The surface covered by this binder lay on a HAD-IIIA family hydrolase from Microcoleus, where several strands met a helix and the neighboring loops. The binder was a 63-residue minibinder with two helices.

Target sequence: MTTKVLLVDLDGTIRETASGKTFINEPTDQKAIEGVQEAIEHLSDKFTIIGVTNQGGVAAGHKSLASAIEEQRITLELFPRISEIFFCPNGGESCYQVSRGNEPIEFSAPLSGDGTKISCRKPGYGMLLLASRPLAEPKDCIMIGDRQEDKDAAEAYKIQFFWASVLKNPEEWRNVK

Starting binder sequence: MSEEEERLRERRAALSNARSILRYIESKADEILEKDGGLTEREARTFARLFARVIYYAEEAIE

Co-folded model of the target and the binder:
């Protein structure tokens, strides 16, 4: 049995603010995008699903690290079939894995063969690698996102990319493989 | 930086990530021992992924 991994962006892909504001800064100010919960349920039959999100609002001072951690925990409640979420709160030096446990796990950015850091912050692929490579080879991973930085990260990691619009169309997400 | 120094940095980074996972597992074990009902299926699946990550990073460190 070959493990397959879906790396999924969060903001604008599966979640949006409940308030109508541009950014989620209060952890509870989020809701699932209409129709996406069903798509995630279906895709979870084939993929281990892991969220991957840039959270630059932490470094910018718009939210605390603790607030970002709680924000991801609430997202995991909205999507029971997502296994965990990785997020990058800084310039790419590290990222955090959030599960339904109490403590996040901090990971340092991985190094390439020449010793340079692979940024955790998309469009760098460090966070994608840390989340997925121990579980599956790139050929068995896909990414879904709504921004160019998501596409660029997927291309740099050499995994297949789909635009977030596929999650809103049952004819499309039934054919994602 | 020399080729040898680059390889040592890669090994240290892999070990650092493996150690982060092990610290989490130790802390989580204490939590599970305090609660009724023991390990849930979801927790078990999370541990399985974490163990795969520990093994992967440990193997990277010895290459």
């Amino acid at each position: 049995m070959t493990t397959k991994v879906l790396l999924v962006d969060l903001d604008g892909t599966i979640r949006e603010t409940a308030s109508g504001k541009t950014f989620i800064n209060e952890p509870t100010d989020q809701k699932a995008i209409e129709g996406v919960q069903e798509a995630i349920e279906h895709l979870s039959d084939k993929f281990t699903i892991i969220g991957v999100t840039n959270q630059g609002g932490v470094a910018a001072g718009h939210k605390s690290l603790a607030s970002a951690i709680e924000e991801q925990r609430i997202t995991l409640e909205l999507f029971p079939r997502i296994s965990e979420i990785f997020f990058c709160p800084n310039g790419g030096e590290s990222c955090y894995q959030v599960s339904r446990g109490n403590e996040p796990i901090e990971f340092s950015a991985p190094l390439s063969g020449d010793g340079t850091k692979i940024s955790c912050r998309k469009p760098g692929y460090g966070m994608l690698l840390l989340a997925s490579r121990p579980l599956a080879e790139p050929k068995d991973c896909i990414m879904i996102g709504d921004r160019q930085e998501d596409k660029d990260a997927a291309e740099a990691y050499k995994i297949q990319f789909f635009w977030a619009s596929v999650l809103k169309n049952p004819e499309e997400w039934r054919n994602v493989k | 930086m020399s080729e040898e120094e680059e390889r040592l940095r890669e090994r240290r980074a892999a070990l650092s990530n493996a150690r982060s996972i092990l610290r989490y597992i130790e802390s989580k074990a204490d939590e599970i021992l305090e609660k009724d009902g023991g390990l849930t299926e979801r927790e078990a699946r999370t541990f399985a992924r974490l163990f795969a990550r520990v093994i992967y990073y440990a193997e990277e460190a010895i290459e």

All structures and binding effects described here were computed, so experiments might tell a different story. Each round mutated the parent sequence, meaning the best binder so far. The starting design could not be placed reliably on the target.

Round 1 changed R to M at position 42 and L to W at position 50, and predicted binding went down. Both positions lay in the second helix, but neither design had a dependable pose, so contacts could not explain the loss. The mutations were dropped.

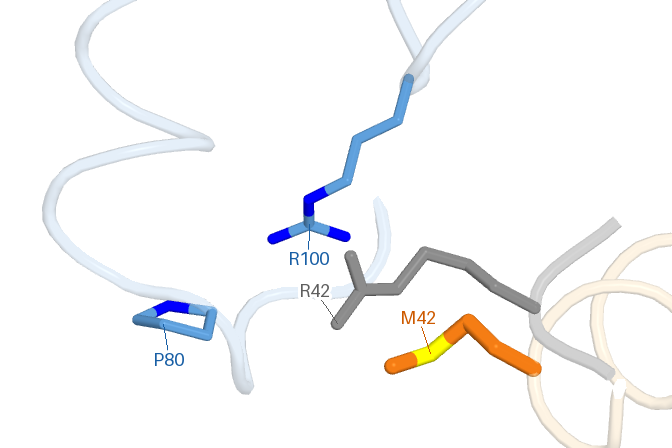
R to M at position 42, with the old side chain in gray, the new one in orange, and target P80 and R100 in blue. Throughout, dashed lines are the polar contacts of just the one model drawn; the text counts only contacts that most of the models share.

With Y to K introduced at position 56 in round 2, the computed affinity fell. This replaced an aromatic ring on the second helix with a flexible, charged chain, but the binder's placement remained uncertain, as did the cause. Y56 stayed.

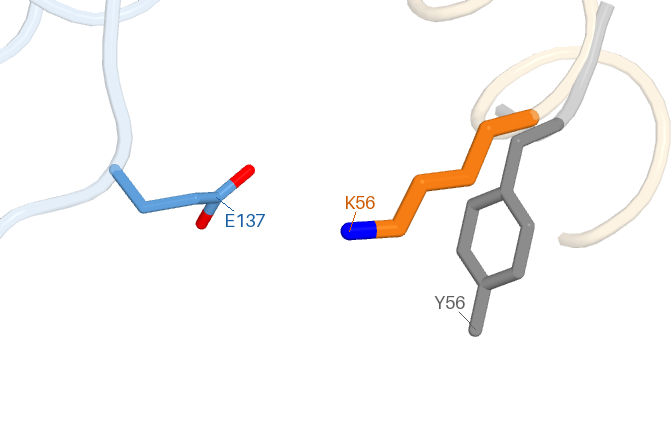
Y to K at position 56, with target E137 and the old binder laid onto the new pose.

In round 3's variant, R to E at position 42, the modelled interaction was strengthened. The binder now had a defined pose, with E42 forming a salt bridge to target R100. Arginine had probably repelled that positive loop residue, whereas glutamate offered an attraction that the earlier methionine could not. This became the parent sequence.

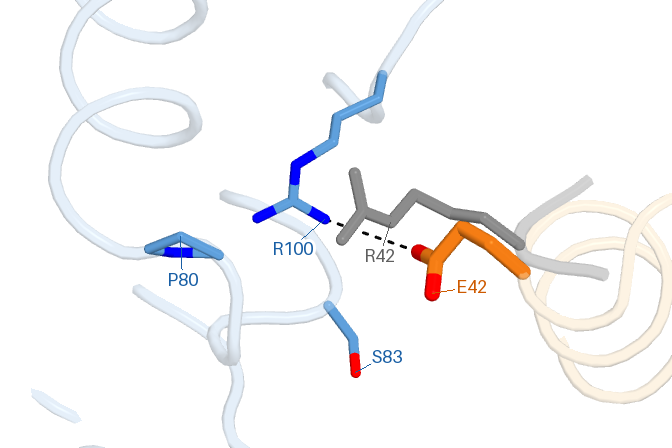
R to E at position 42, with target P80, S83 and R100.

When round 4 introduced E to D at position 10 and I to L at position 21, binding was predicted to weaken sharply. On the first helix, E10 had rested against target L111, and I21 against target F107; afterward, no reliable pose remained. Even conservative changes in length or branching may spoil a fit, though neither was tested alone. Both were discarded.

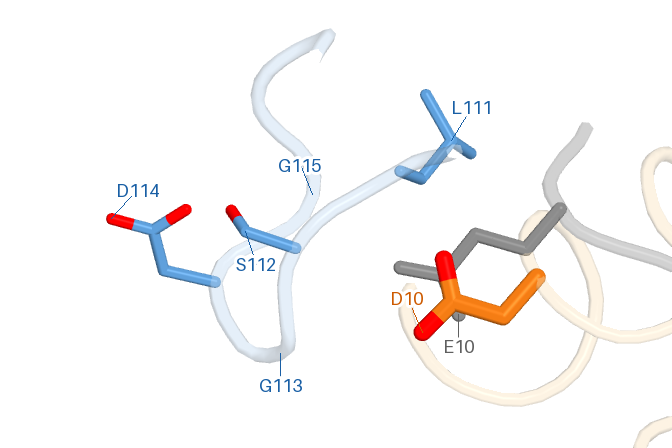
E to D at position 10, with the target loop from L111 to G115.

Round 5 changed R to A at position 9 and E to R at position 10, and predicted binding went up. Position 9 only grazed target L111 in either form. R10 kept the packing against L111 and reached target G113, hydrogen bonding to its backbone. Arginine's reach and donor groups plausibly helped, although the alanine may have contributed. Both were kept.

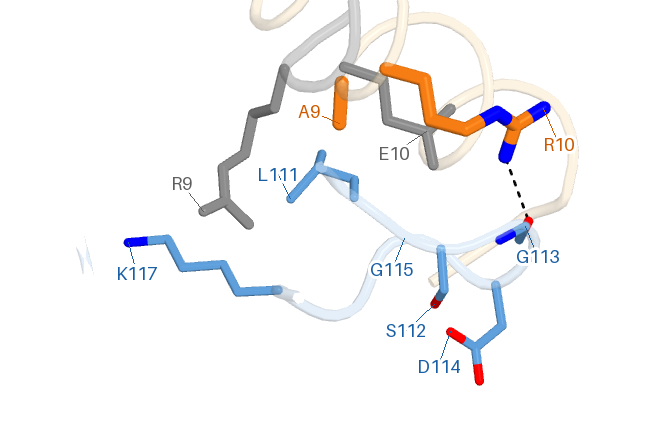
R to A at position 9 and E to R at position 10, with target L111 to G115.

With N to Y at position 17 and R to Y at position 53 in round 6, the computed affinity fell steeply. Binder N17 had packed against target F107 and hydrogen bonded to the S108 backbone. Binder R53 had formed a salt bridge with target E84, lain against F86 and P134, and bonded to the A131 backbone. Bulky, neutral rings presumably could not reproduce this network. The variant lacked a trustworthy pose and was set aside.

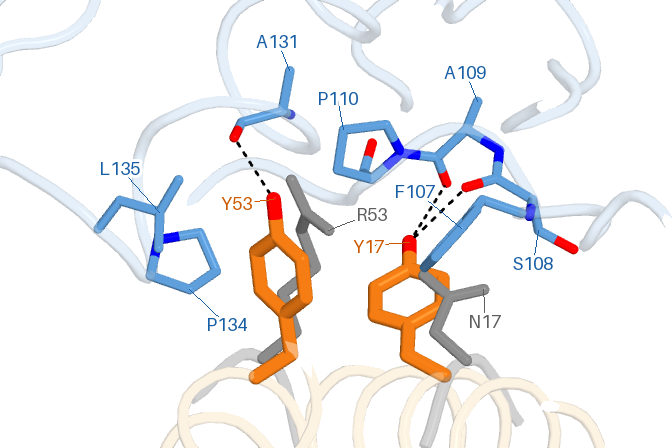
N to Y at position 17 and R to Y at position 53, with target F107, S108, A131 and P134.

In round 7's variant, Y to F at position 24, the modelled interaction was greatly strengthened. Without its hydroxyl, this first-helix ring still met target I105 and also settled against N102, while binder K28 gained a hydrogen bond to the target G101 backbone. Burying an unpaired hydroxyl is costly, so its removal may have allowed a closer fit. F24 joined the parent sequence.

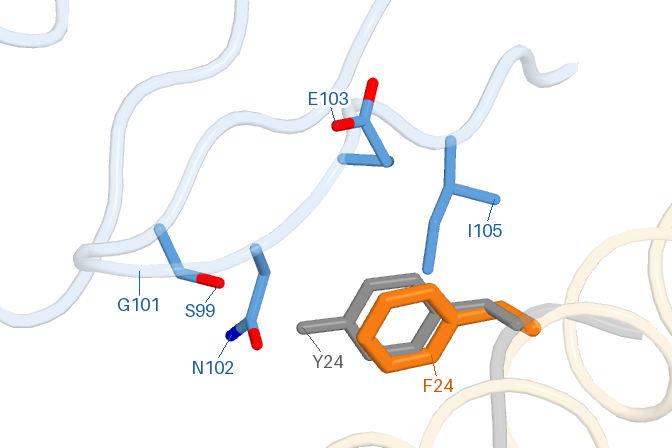
Y to F at position 24, with target G101, N102 and I105.

When round 8 introduced N to D at position 17, binding was predicted to weaken severely. Asparagine's contacts with target F107 and S108 gave way to an uncertain pose. Aspartate has a similar shape, but its side chain is charged and cannot donate a hydrogen bond, suggesting that the S108 backbone needed a donor. N17 stayed.

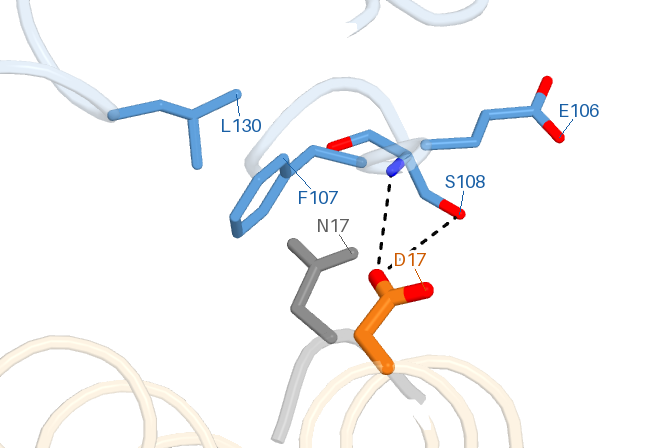
N to D at position 17, with target E106, F107, S108 and L130.

Round 9 changed K to P at position 28, and predicted binding went down markedly. Lysine had hydrogen bonded to target N102 and the G101 backbone; proline made no lasting contact and may have distorted the first helix. New contacts from binder T46, L50 and Y57 did not compensate, and K28 was retained.

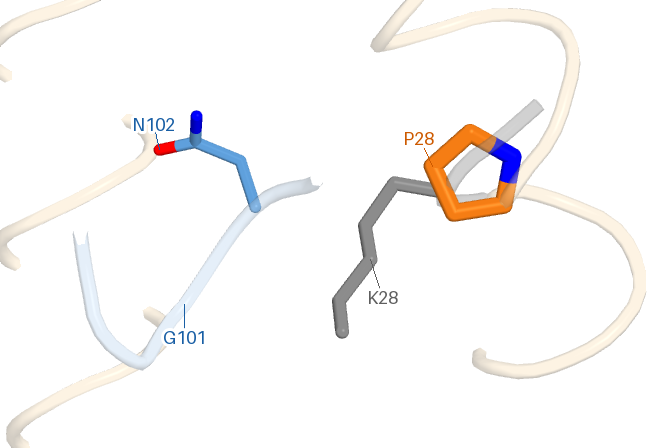
K to P at position 28, with target G101 and N102.

With E to K at position 6, N to T at position 17 and T to L at position 46 in round 10, the computed affinity fell. Binder E6 had lain against target D114 and G115, whereas K6 only brushed D114. T17 touched target F107 but lost S108, and position 46 remained marginal. Binder K28 also lost its bond to target G101. Any of these changes could have mattered, and none was kept.

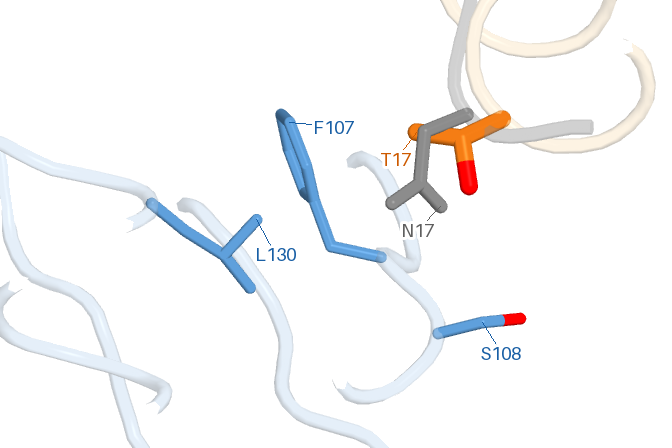
N to T at position 17, with target F107, S108 and L130.

In round 11's variant, E to A at position 6 and Y to F at position 57, the modelled interaction was strengthened. A6 lost target G115 but still met D114, perhaps relieving repulsion between acids. F57 preserved the packing against hydrophobic target F107 and L130, and binder R53 gained a hydrogen bond to the L130 backbone. Both mutations were carried forward, their separate contributions unknown.

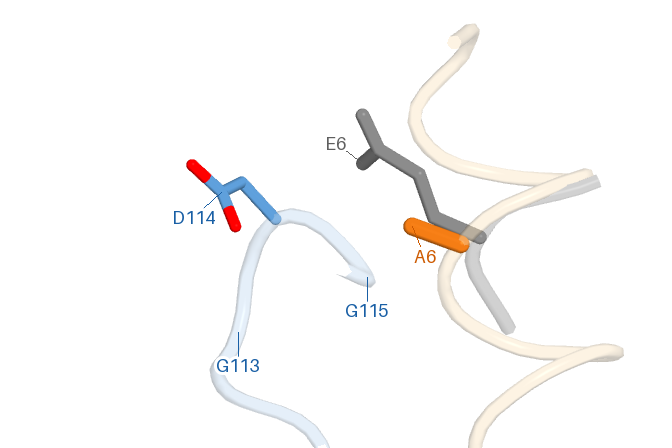
E to A at position 6, with target G113, D114 and G115.

When round 12 introduced R to Y at position 10 and S to L at position 20, binding was predicted to weaken greatly. Y10 added target S112 to its neighbors, but L20 could not replace serine's hydrogen bond to the target E106 backbone and merely skimmed that strand. Binder K28 also lost its bond to target G101. The lost bonds may have outweighed the added packing, and the parent sequence stood.

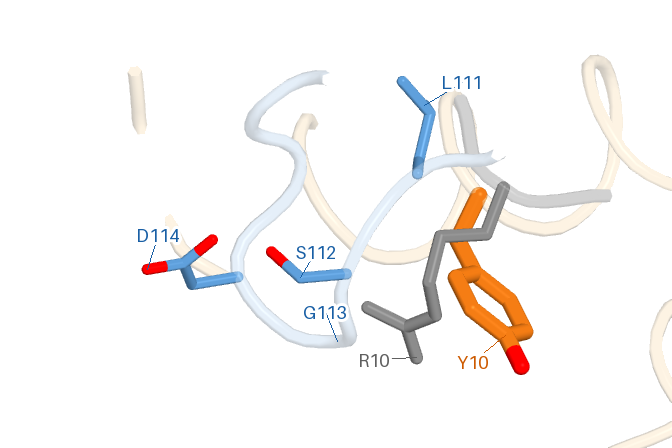
R to Y at position 10, with target L111 to D114.

Round 13 combined N to D at position 17 with L to K at position 50, and predicted binding dropped sharply. D17 stayed against target F107 but lost the S108 bond, consistent with round 8. K50 traded hydrophobic contact with target I105 for hydrogen bonds to Q97 and S99, while binder A13 lost its packing against target L111. Neither mutation was adopted.

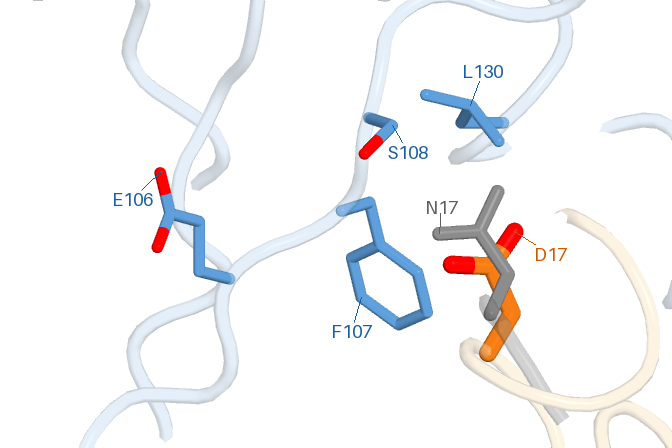
N to D at position 17, with target E106 to S108 and L130.

With A to V at position 13, S to K at position 16 and A to R at position 48 in round 14, the computed affinity rose. V13 offered a larger hydrophobic group to target L111. Positions 16 and 48 had lacked stable contacts; now K16 hydrogen bonded to target S108 and R48 brushed target T3. Binder N17 added packing against S108, and binder R53 a bond to target Q97. All three mutations entered the parent sequence, with no way to apportion credit.

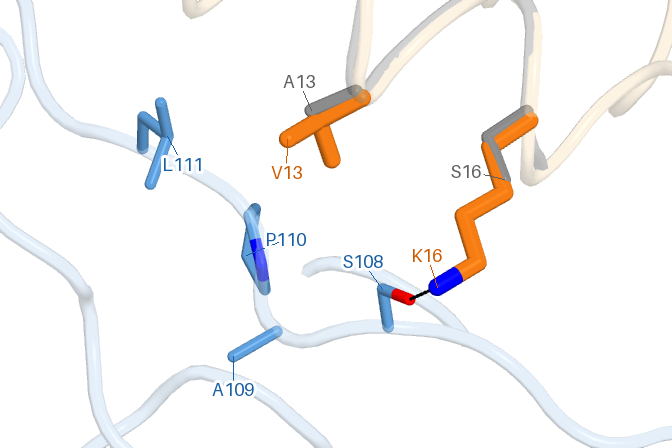
A to V at position 13 and S to K at position 16, with target S108 to L111.

In round 15's variant, S to V at position 20 and K to P at position 28, the modelled interaction was weakened. V20 exchanged the bond to target E106 for packing against I105 and F107, and P28 again gave up target G101 and N102. The loss was milder than with proline alone, possibly through valine's packing, although the parent sequence had also changed. Both were dropped.

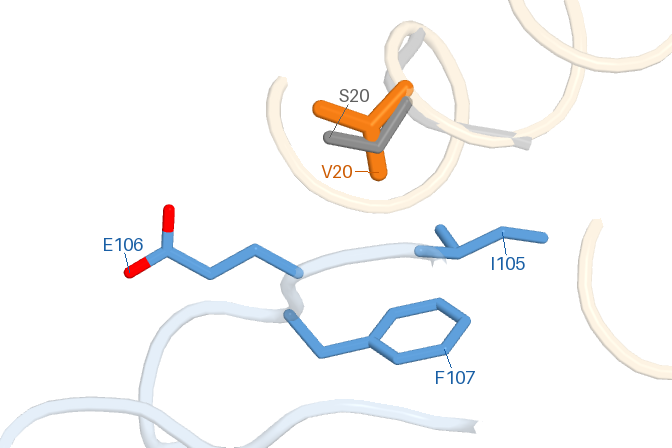
S to V at position 20, with target I105, E106 and F107.

When round 16 introduced E to V at positions 26 and 60, binding was predicted to stay about the same. Neither position, one on each helix, engaged the target steadily before or after. Binder K16 and S20 lost their hydrogen bonds, and the contacts did not explain why this cost so little. The parent sequence was unchanged.

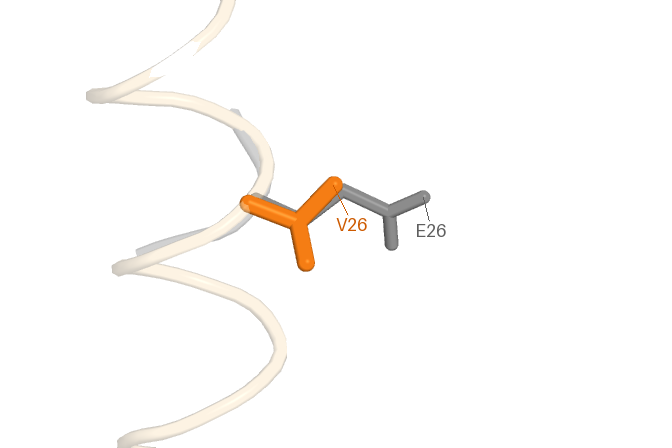
E to V at position 26, with no target residue near enough to draw.

The best design came from round 14, with a confidently modelled interface and far better predicted binding than the start. Its new residues were A6, A9, R10, V13, K16, F24, E42, R48 and F57.

Final binder sequence: MSEEEARLARRRVALKNARSILRFIESKADEILEKDGGLTEEEARTFRRLFARVIYFAEEAIE

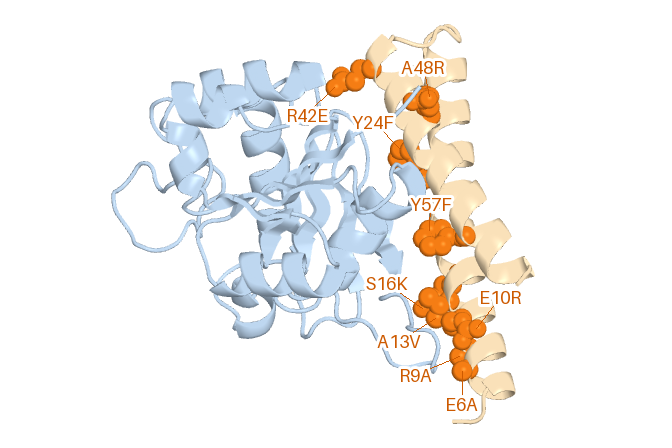
The final complex, with the target in pale blue, the binder in pale orange and the mutated side chains as orange spheres.

Overall, the predictions favored a hydrophobic center, with binder I21, F24, L50 and F57 covering target I105, F107 and L130, and phenylalanine clearly preferred to tyrosine at position 24. Around it, they favored hydrogen bond donors facing the target backbone: binder N17 at target S108, K28 at G101 and, less certainly, S20 at E106 and R10 at G113. Complementary charges completed the interface, binder E42 pairing with target R100, and binder R49 and R53 with target E84. The clearest things to avoid were aspartate at position 17, proline at position 28 and a positive charge at position 42.